The target is Rho GTPase-activating protein gacX: STVEEVNIPLFLHNGFKYIIQHGLGIEGIFRIAGTKDKVKQLQMQLDKGENIDYDASKVDPVDLADLMKIYFRELPDCLLQSDQYDHFISLLTLDRLGQIQKLRELVSSLRPENREMLKQLIWFLGRIAVNSTTNKMSEENLGLVWGPNLLWKGGKAVSTTDMMELMAGAGKIKLIVTLLIEEQEHVF

The starting binder is an antibody Fv: VH: QVQLVQSGAEVKKPGASVKVSCKASGYTFTDYAMHWVRQAPGQGLEWMGYIDPSDSYTKYNEKFKGKATMTSDTSASTAYMELSSLRSDDTAVYYCARVYDYWSGYFDYWGQGTTVTVSS VL: DIVMTQSPSTLSASVGDRVTITCKASQSISSYVAWYQQKPGKAPKLLISDASSLESGVPSRFSGSGSGTEFTLTISSLQPDDFATYFCQQYNSYPWTFGQGTKLEIK

Structure prediction before any mutation:
């Protein structure tokens, strides 16, 4: 974490670059599970503050994809901020134009470090979705997978083994993340 | 109370197909992927693959690609598995099973099993 | 594919015995192993996850241990209800695979 708030963690920055270089064509990227012991080893390296050289270690993009999702799920509060849950869900009662306008408002009200991280993540997910004919991960598919990692109601999210207990409202959260990806040029 | 209730036993001739159903209740059907596992007579268990009912995404064990086709009907909370071009070695009990959560790969709830017998 | 090899294939034991079933993985899988009990004509029942985590409602006489490539299921004092077939399963990487089973018979 940084006191100054405008940068994202280096492992994410380098991870996005690595997946853009090596993972855009992988069917089910972010959907299919990685090799769990390798993901656990990467997480332990990150937790110790070690720099991970993805190219030198020949990291599987699928394992790195899981590491990224784990990172967001294990934040002290979700990236979209749990106290904003009802505000995000309520935008779905609006027509498309209203949804975009409300989403822009909600995103601009996020803490600056959360907004910057969200912007870069959504840009990155957009790069995945552009290749959906190959990787089968459309904006809606990515919204489904990423939703539980980015927004939940109240308190710390459960562990990675209990993610499905957080799926109440998951269909609505999917739509919000889908909208972020589809309309990022108007929201950020 | 989570329940997975499968369709009844089937007897088929070689070359036919069969469609096994698995009706889920007691949870939100689209929140969990539905897996299929087979058990040939006197044998162990083999993971066949899954369908995610939320968007119909499927992943198959390579051994069963081309043999099995997994689908679902979200309005009926029911998953289906169709086996094509049946042979005698497709004789087995076929289970549907739910994973504990997205990150795990172990099954906390199982259907009762559907026996498929392929004989001439 | 990761091969899970169980031993023994068949085990004869008496009520009150301590029994141990071993499962070896063909490569390191950390602790991503589950154990199941299956009685004739029934679906498997989950006993243990993460190599050692006992599932709710499973008697405390069942325990699991191990990491890496070798895992054990132990029943500390065998009861009549425990005569069944036991399977290990790895979920470290696709395809998920099961051991061939260990049949626990009354002596």
């Amino acid at each position: 974490s940084t006191v100054e708030e405008v940068n994202i963690p280096l492992f994410l920055h380098n991870g996005f670059k690595y997946i853009i270089q090596h993972g855009l064509g992988i069917e089910g990227i972010f959907r299919i599970a990685g090799t769990k012991d390798k993901v656990k080893q990467l997480q332990m390296q990150l937790d110790k503050g070690e720099n991970i050289d993805y190219d030198a270690s020949k990291v599987d993009p699928v394992d790195l994809a899981d590491l990224m999702k784990i990172y967001f799920r294990e934040l002290p509060d979700c990236l979209l901020q749990s106290d904003q849950y009802d505000h995000f869900i309520s935008l779905l009662t609006l027509d498309r134009l209203g949804q975009i306008q409300k989403l822009r408002e909600l995103v601009s009200s996020l803490r600056p470090e959360n907004r910057e991280m969200l912007k870069q993540l959504i840009w990155f997910l957009g790069r995945i979705a552009v290749n959906s004919t190959t990787n089968k991960m459309s904006e809606e598919n990515l919204g489904l997978v990423w939703g539980p990692n980015l927004l939940w109601k109240g308190g710390k999210a459960v562990s990675t083994t209990d993610m499905m207990e957080l799926m109440a409202g998951a269909g609505k959260i999917k739509l919000i993340v889908t909208l972020l990806i589809e309309e990022q040029e108007h929201v950020f | 109370q989570v329940q997975l209730v499968q369709s009844g036993a089937e007897v088929k001739k070689p070359g036919a197909s069969v469609k096994v159903s698995c009706k889920a209740s007691g949870y939100t059907f689209t929140d969990y992927a539905m897996h299929w596992v087979r058990q040939a007579p006197g044998q162990g268990l083999e993971w066949m693959g899954y369908i995610d009912p939320s968007d119909s995404y499927t992943k198959y064990n390579e051994k069963f690609k081309g043999k099995a086709t997994m689908t679902s009907d979200t309005s009926a909370s029911t998953a289906y598995m169709e086996l094509s071009s049946l042979r005698s070695d497709d004789t087995a009990v076929y289970y549907c099973a739910r994973v504990y959560d997205y990150w795990s790969g172990y099954f906390d709830y199982w259907g009762q099993g559907t026996t498929v017998t392929v004989s001439s | 594919d990761i091969v899970m090899t169980q031993s023994p294939s068949t085990l004869s034991a008496s009520v009150g015995d301590r029994v141990t079933i071993t499962c070896k993985a063909s490569q390191s899988i950390s602790s991503y192993v589950a154990w199941y009990q299956q009685k004739p004509g029934k679906a498997p029942k989950l006993l243990i996850s993460d190599a050692s985590s006992l599932e709710s409602g499973v008697p405390s006489r069942f325990s699991g241990s191990g990491s890496g490539t070798e895992f054990t299921l132990t029943i500390s004092s065998l009861q009549p209800d425990d005569f069944a077939t036991y399977f290990c399963q790895q979920y470290n990487s696709y395809p998920w695979t099961f051991g061939q089973g260990t049949k626990l018979e009354i002596k």

Residues are numbered sequentially along each chain, not by an antibody scheme. The site centres on a target loop running from E27 to T35, with R31, I32 and A33 in its middle. Nearby target helices contribute K36, D37, K40, D66, K69, N141, L144 and M167.

At the start, heavy-chain D52 and D55 in CDR-H2 form salt bridges with target R31. In CDR-H3, heavy-chain Y102 and W103 hydrogen-bond to target R31 and K36 respectively, while the light chain lies along target A33 to D37. Every structure and change in binding described here is computed, and none is measured.

## Design 1: heavy-chain A33W and Y102S

Modelled with the target, this variant seems no different as a binder. The new tryptophan rests against target R31, and the serine trades tyrosine's hydrogen bond to the R31 backbone for one to target K69. Heavy-chain W103 meanwhile loses its packing with target K69 and R73, so gains and losses may cancel. Neither swap is kept.

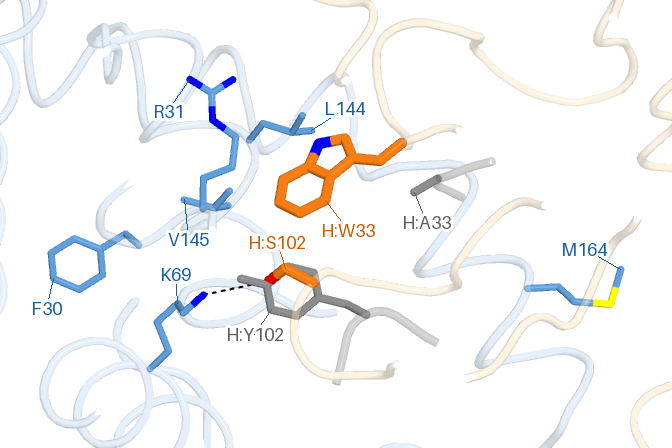
Heavy-chain Y102S and A33W near target R31, K69 and L144, with old side chains gray, new ones orange and target residues blue. Only one of the repeated predictions is pictured each time, with dashes for its possible hydrogen bonds; a bond that most other predictions lack is treated as absent in the text.

## Design 2: heavy-chain D101S, Y102E and S104E

With these swaps, predicted engagement with the target is preserved. Heavy-chain E102 forms a salt bridge with target K69 in place of the hydrogen bond to the R31 backbone, apparently an even exchange. The other two positions remain largely out of contact, and the starting design stays.

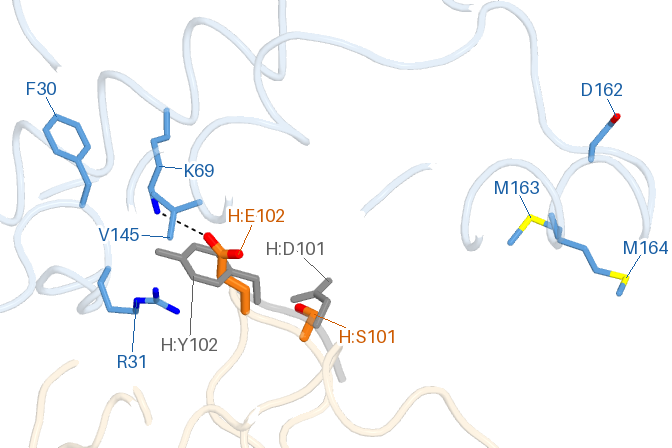
Heavy-chain Y102E and D101S, shown with target R31, K69 and M163.

## Design 3: heavy-chain V99G and Y102D

Against the best design so far, this pair is predicted to bind better. Neither new residue makes a steady target contact, and the hydrogen bond to the target R31 backbone disappears. The gains lie elsewhere: heavy-chain Y57 meets target G28, heavy-chain K59 meets target I32, and light-chain Y94 hydrogen-bonds to the target A33 backbone. Glycine may let CDR-H3 settle differently, but the two effects cannot be separated. Both swaps are carried forward.

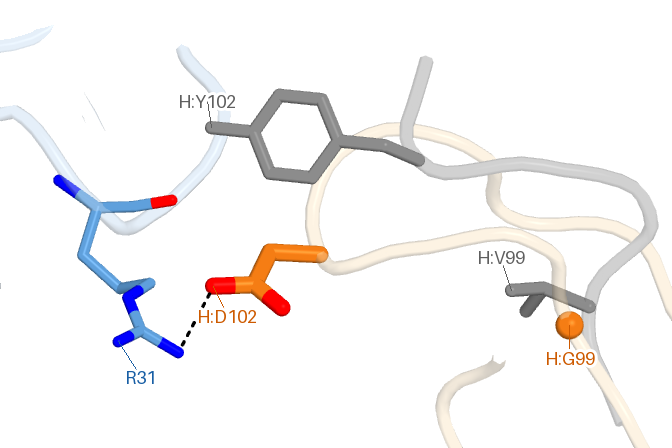
Heavy-chain Y102D and V99G beside target R31, with the old binder laid onto the new pose.

## Design 4: heavy-chain A33W, G99V and S104E

Introducing these swaps brings a large decline in predicted binding. The tryptophan only grazes target R31, and the other two make no steady contact. Heavy-chain D102 gains a salt bridge with target K69 but approaches the like charge of target D66, while CDR-H2 loses contacts with target G28, I32 and N141. Restoring valine may undo the earlier adjustment, though the blame cannot be assigned to one swap. All are dropped.

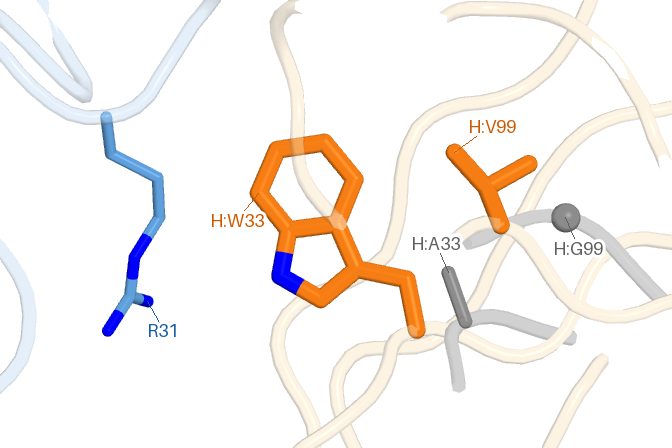
Heavy-chain A33W and G99V, shown with target R31.

## Design 5: heavy-chain K59Y, D101S and S104D

This variant shows far poorer computed binding. The tyrosine sits against target I32 as lysine does, and the other new residues merely brush the target. However, heavy-chain D52 loses its salt bridge with target R31, heavy-chain D55 its hydrogen bond to target N141, and heavy-chain Y57 its contact with target G28. A loosened CDR-H2 is a plausible cause, and the swaps are discarded.

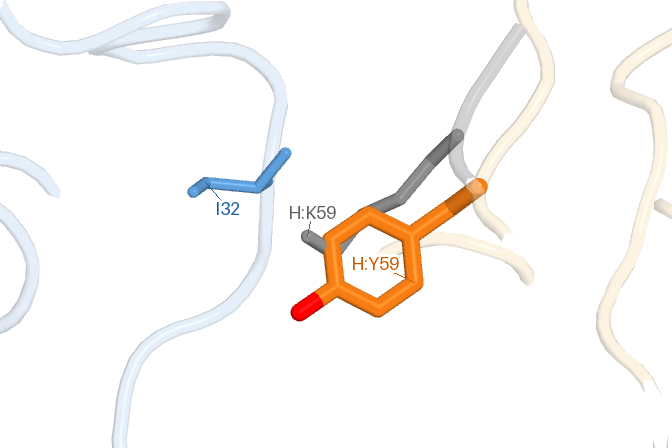
Heavy-chain K59Y beside target I32.

## Design 6: heavy-chain G99V, D102S and S104Y

The prediction for this set is slightly reduced binding. The serine hydrogen-bonds to the target R31 backbone, the tyrosine hardly reaches target R73, and heavy-chain K59 leaves target I32. That contact is lost in both designs that restore valine, which hints that the glycine matters. Nothing is kept.

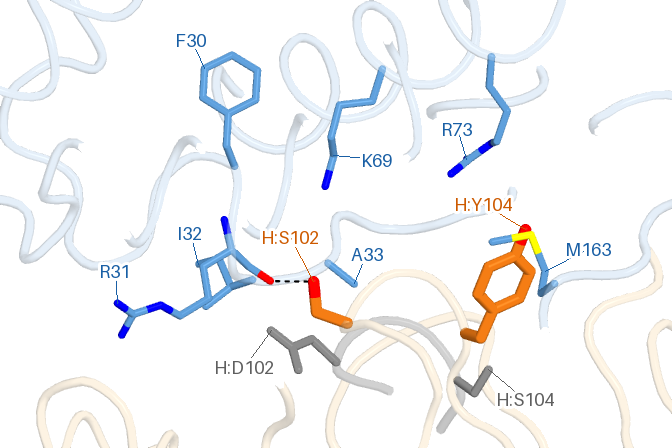
Heavy-chain D102S and S104Y, shown with target R31, I32, K69 and R73.

## Design 7: light-chain S30D

In the modelled complex, this variant appears to be a slightly stronger binder. The CDR-L1 serine lies against target D37, whereas aspartate contacts target K40 and forms a salt bridge with it. A charge pair at the rim competes with water, which may explain why the gain is small. The swap is carried forward.

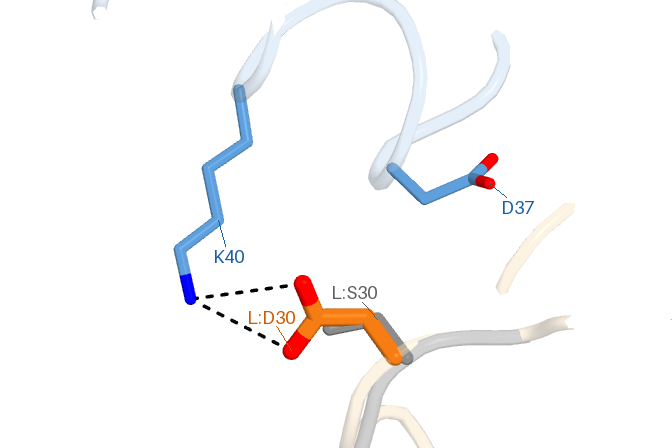
Light-chain S30D beside target D37 and K40.

## Design 8: heavy-chain Y50W and K59Y

If the binder takes on both swaps, its binding is expected to hold steady. Like the tyrosine it replaces, heavy-chain W50 only skims target R31, and heavy-chain Y59 maintains the contact with target I32. Heavy-chain Y57 exchanges packing on target G28 and I32 for a hydrogen bond to the G28 backbone. The extra bulk seems to add little and is not retained.

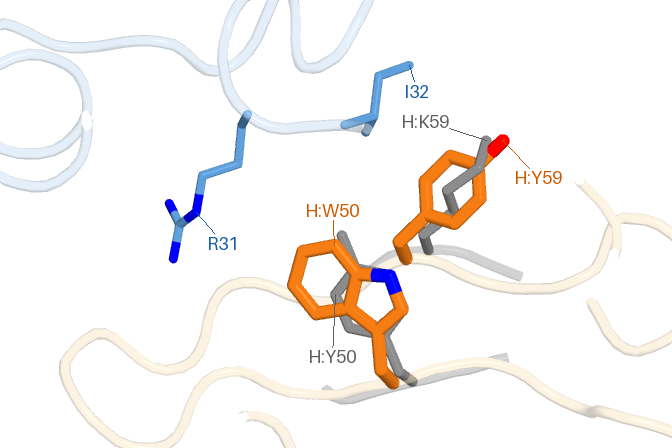
Heavy-chain K59Y and Y50W near target R31 and I32.

## Design 9: heavy-chain D31S, A33Y and Y100F

This variant is predicted to bind about as well as the best design so far. The serine hydrogen-bonds to the target M167 backbone, the tyrosine to target R31, and the phenylalanine nestles against target M163 and M167. Possibly offsetting this, heavy-chain D102 nears the acidic target D66, and light-chain Y94 loses its hydrogen bond to target A33. The swaps are left behind.

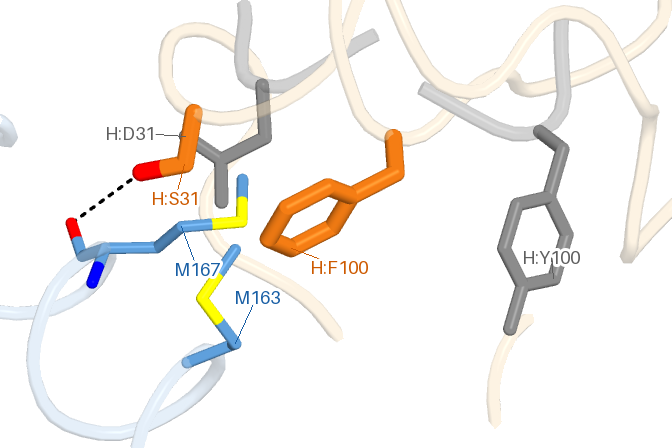
Heavy-chain D31S and Y100F near target M163 and M167.

## Design 10: heavy-chain W103Y

This swap produces no clear shift in computed binding. Tyrosine keeps the contact with target A33 and the main-chain hydrogen bond to target K36. It gives up tryptophan's packing on K36 and hydrogen bond to target D66, suggesting that the indole ring is dispensable. The swap is not adopted.

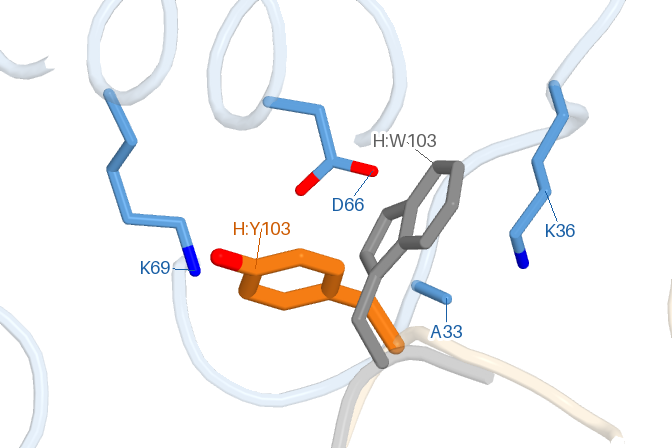
Heavy-chain W103Y among target A33, K36, D66 and K69.

## Design 11: heavy-chain Y50W

Alone, this swap shows essentially unchanged predicted binding. Either ring makes only glancing contact with target R31 and I32. Neighbouring CDR-H2 residues gain contacts with target G28, R31 and L144 without evident benefit, so tyrosine stays.

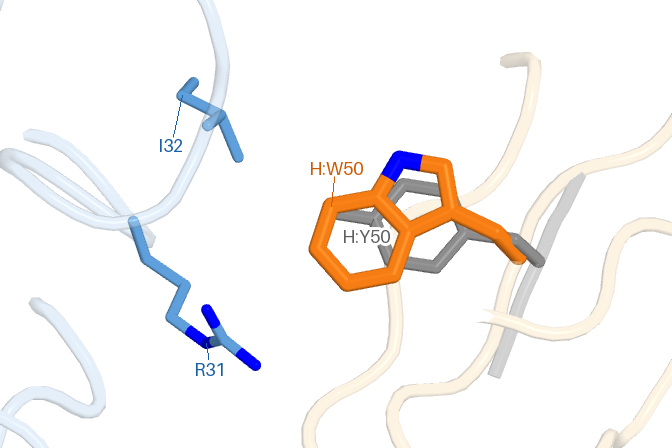
Heavy-chain Y50W near target R31 and I32.

## Design 12: heavy-chain W103E

Here the prediction is enhanced binding. Glutamate retains the contact with target A33 and the main-chain hydrogen bond to target K36, and adds a salt bridge with target K69. Heavy-chain S54 also settles against target L144, and heavy-chain D102 against target R31.

The cost is a like charge near target D66, where tryptophan offers a hydrogen bond. Since tyrosine brings no predicted gain at this position, the charge pairing probably matters more than simply removing the indole. The swap is carried forward.

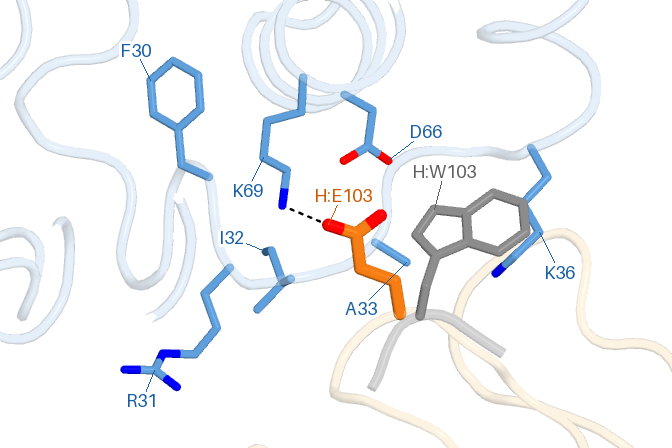
Heavy-chain W103E among target R31, A33, K36, D66 and K69.

## Design 13: heavy-chain K59Y, E103Y and G105A

As modelled, this variant looks like a weaker binder. Heavy-chain Y103 hydrogen-bonds to target D66 but lacks the salt bridge with target K69 and the main-chain bond to target K36. Heavy-chain Y59 still touches target I32, the alanine makes no steady contact, and heavy-chain D55 loses its bond to target N141. Removing the glutamate is a likely cause, though it is not isolated here. All three swaps are dropped.

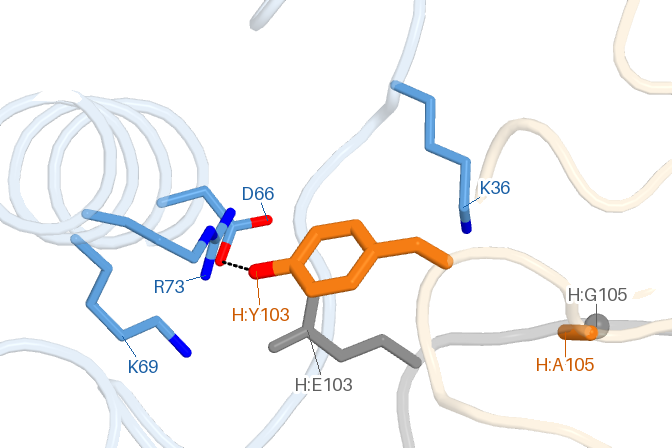
Heavy-chain E103Y and G105A with target K36, D66, K69 and R73, the old binder laid onto the new pose.

## Design 14: heavy-chain T58D

With this swap, engagement is expected to be impaired. Threonine only brushes target E27, and aspartate brushes both E27 and target K136. Heavy-chain K65 gains a salt bridge with target E27, but heavy-chain D102 loses one with target R31, and heavy-chain E103 leaves target A33. The edge seems to gain at the centre's expense, so threonine stays.

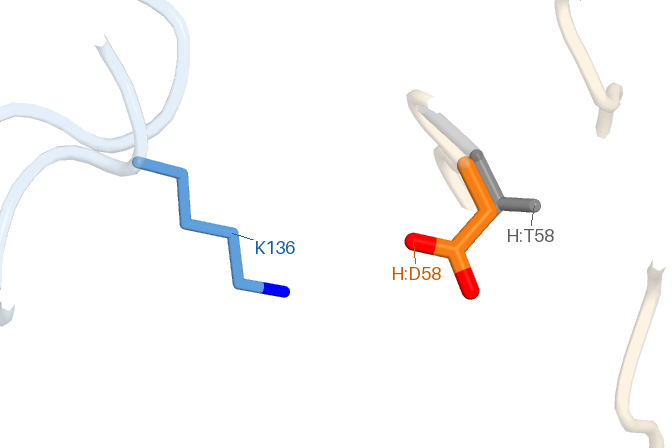
Heavy-chain T58D beside target K136.

## Design 15: light-chain S53K

Compared with the best design so far, this variant is predicted to bind worse. Serine has no steady contact, and lysine just reaches target T161. Heavy-chain Y100 picks up target T161 and E165, while heavy-chain S54 and E103 lose target L144 and A33 respectively. A small shift in pose may be responsible, and the swap is not kept.

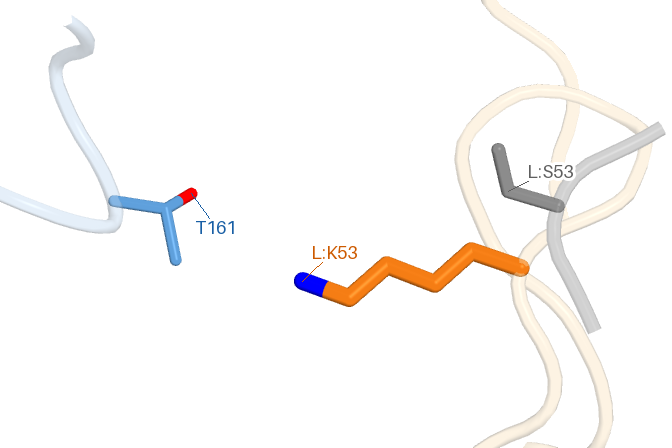
Light-chain S53K beside target T161.

## The final design and what the target favors

The best overall is design 12, which carries heavy-chain V99G, Y102D and W103E with light-chain S30D and is predicted to bind far better than the start.

Its sequence is: VH: QVQLVQSGAEVKKPGASVKVSCKASGYTFTDYAMHWVRQAPGQGLEWMGYIDPSDSYTKYNEKFKGKATMTSDTSASTAYMELSSLRSDDTAVYYCARGYDDESGYFDYWGQGTTVTVSS VL: DIVMTQSPSTLSASVGDRVTITCKASQSIDSYVAWYQQKPGKAPKLLISDASSLESGVPSRFSGSGSGTEFTLTISSLQPDDFATYFCQQYNSYPWTFGQGTKLEIK

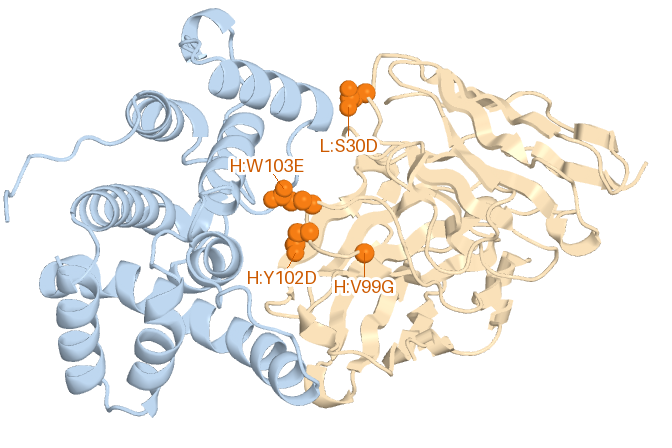
The whole final complex, with the target pale blue, the binder pale orange and side chains that differ from the start as orange spheres.

The predictions favor acidic side chains placed to meet the target's basic ones. Heavy-chain D52, D55 and D102 surround target R31, heavy-chain E103 pairs with target K69, and light-chain D30 adds a smaller benefit at target K40. Heavy-chain G99 is favored together with D102, although it makes no steady contact itself.

Packing and hydrogen bonds complete the modelled interface. Heavy-chain Y57 covers target G28, R31 and I32, and heavy-chain S54 and D55 rest on target L144. Light-chain Y32 and Y91 lie against target K36, light-chain Y94 against target I32 and A33, and polar light-chain N92 hydrogen-bonds to target K36 and D37. None of these binder positions is varied, so alternatives remain untested.

The predictions give no reward for larger aromatics at heavy-chain 33, 50 or 59, or for acids at heavy-chain 104, in the combinations tried. They disfavor aspartate at heavy-chain 58, lysine at light-chain 53 and the sets that restore heavy-chain V99. Above all, they argue against adding contacts at the rim while loosening those with target R31, A33 and N141.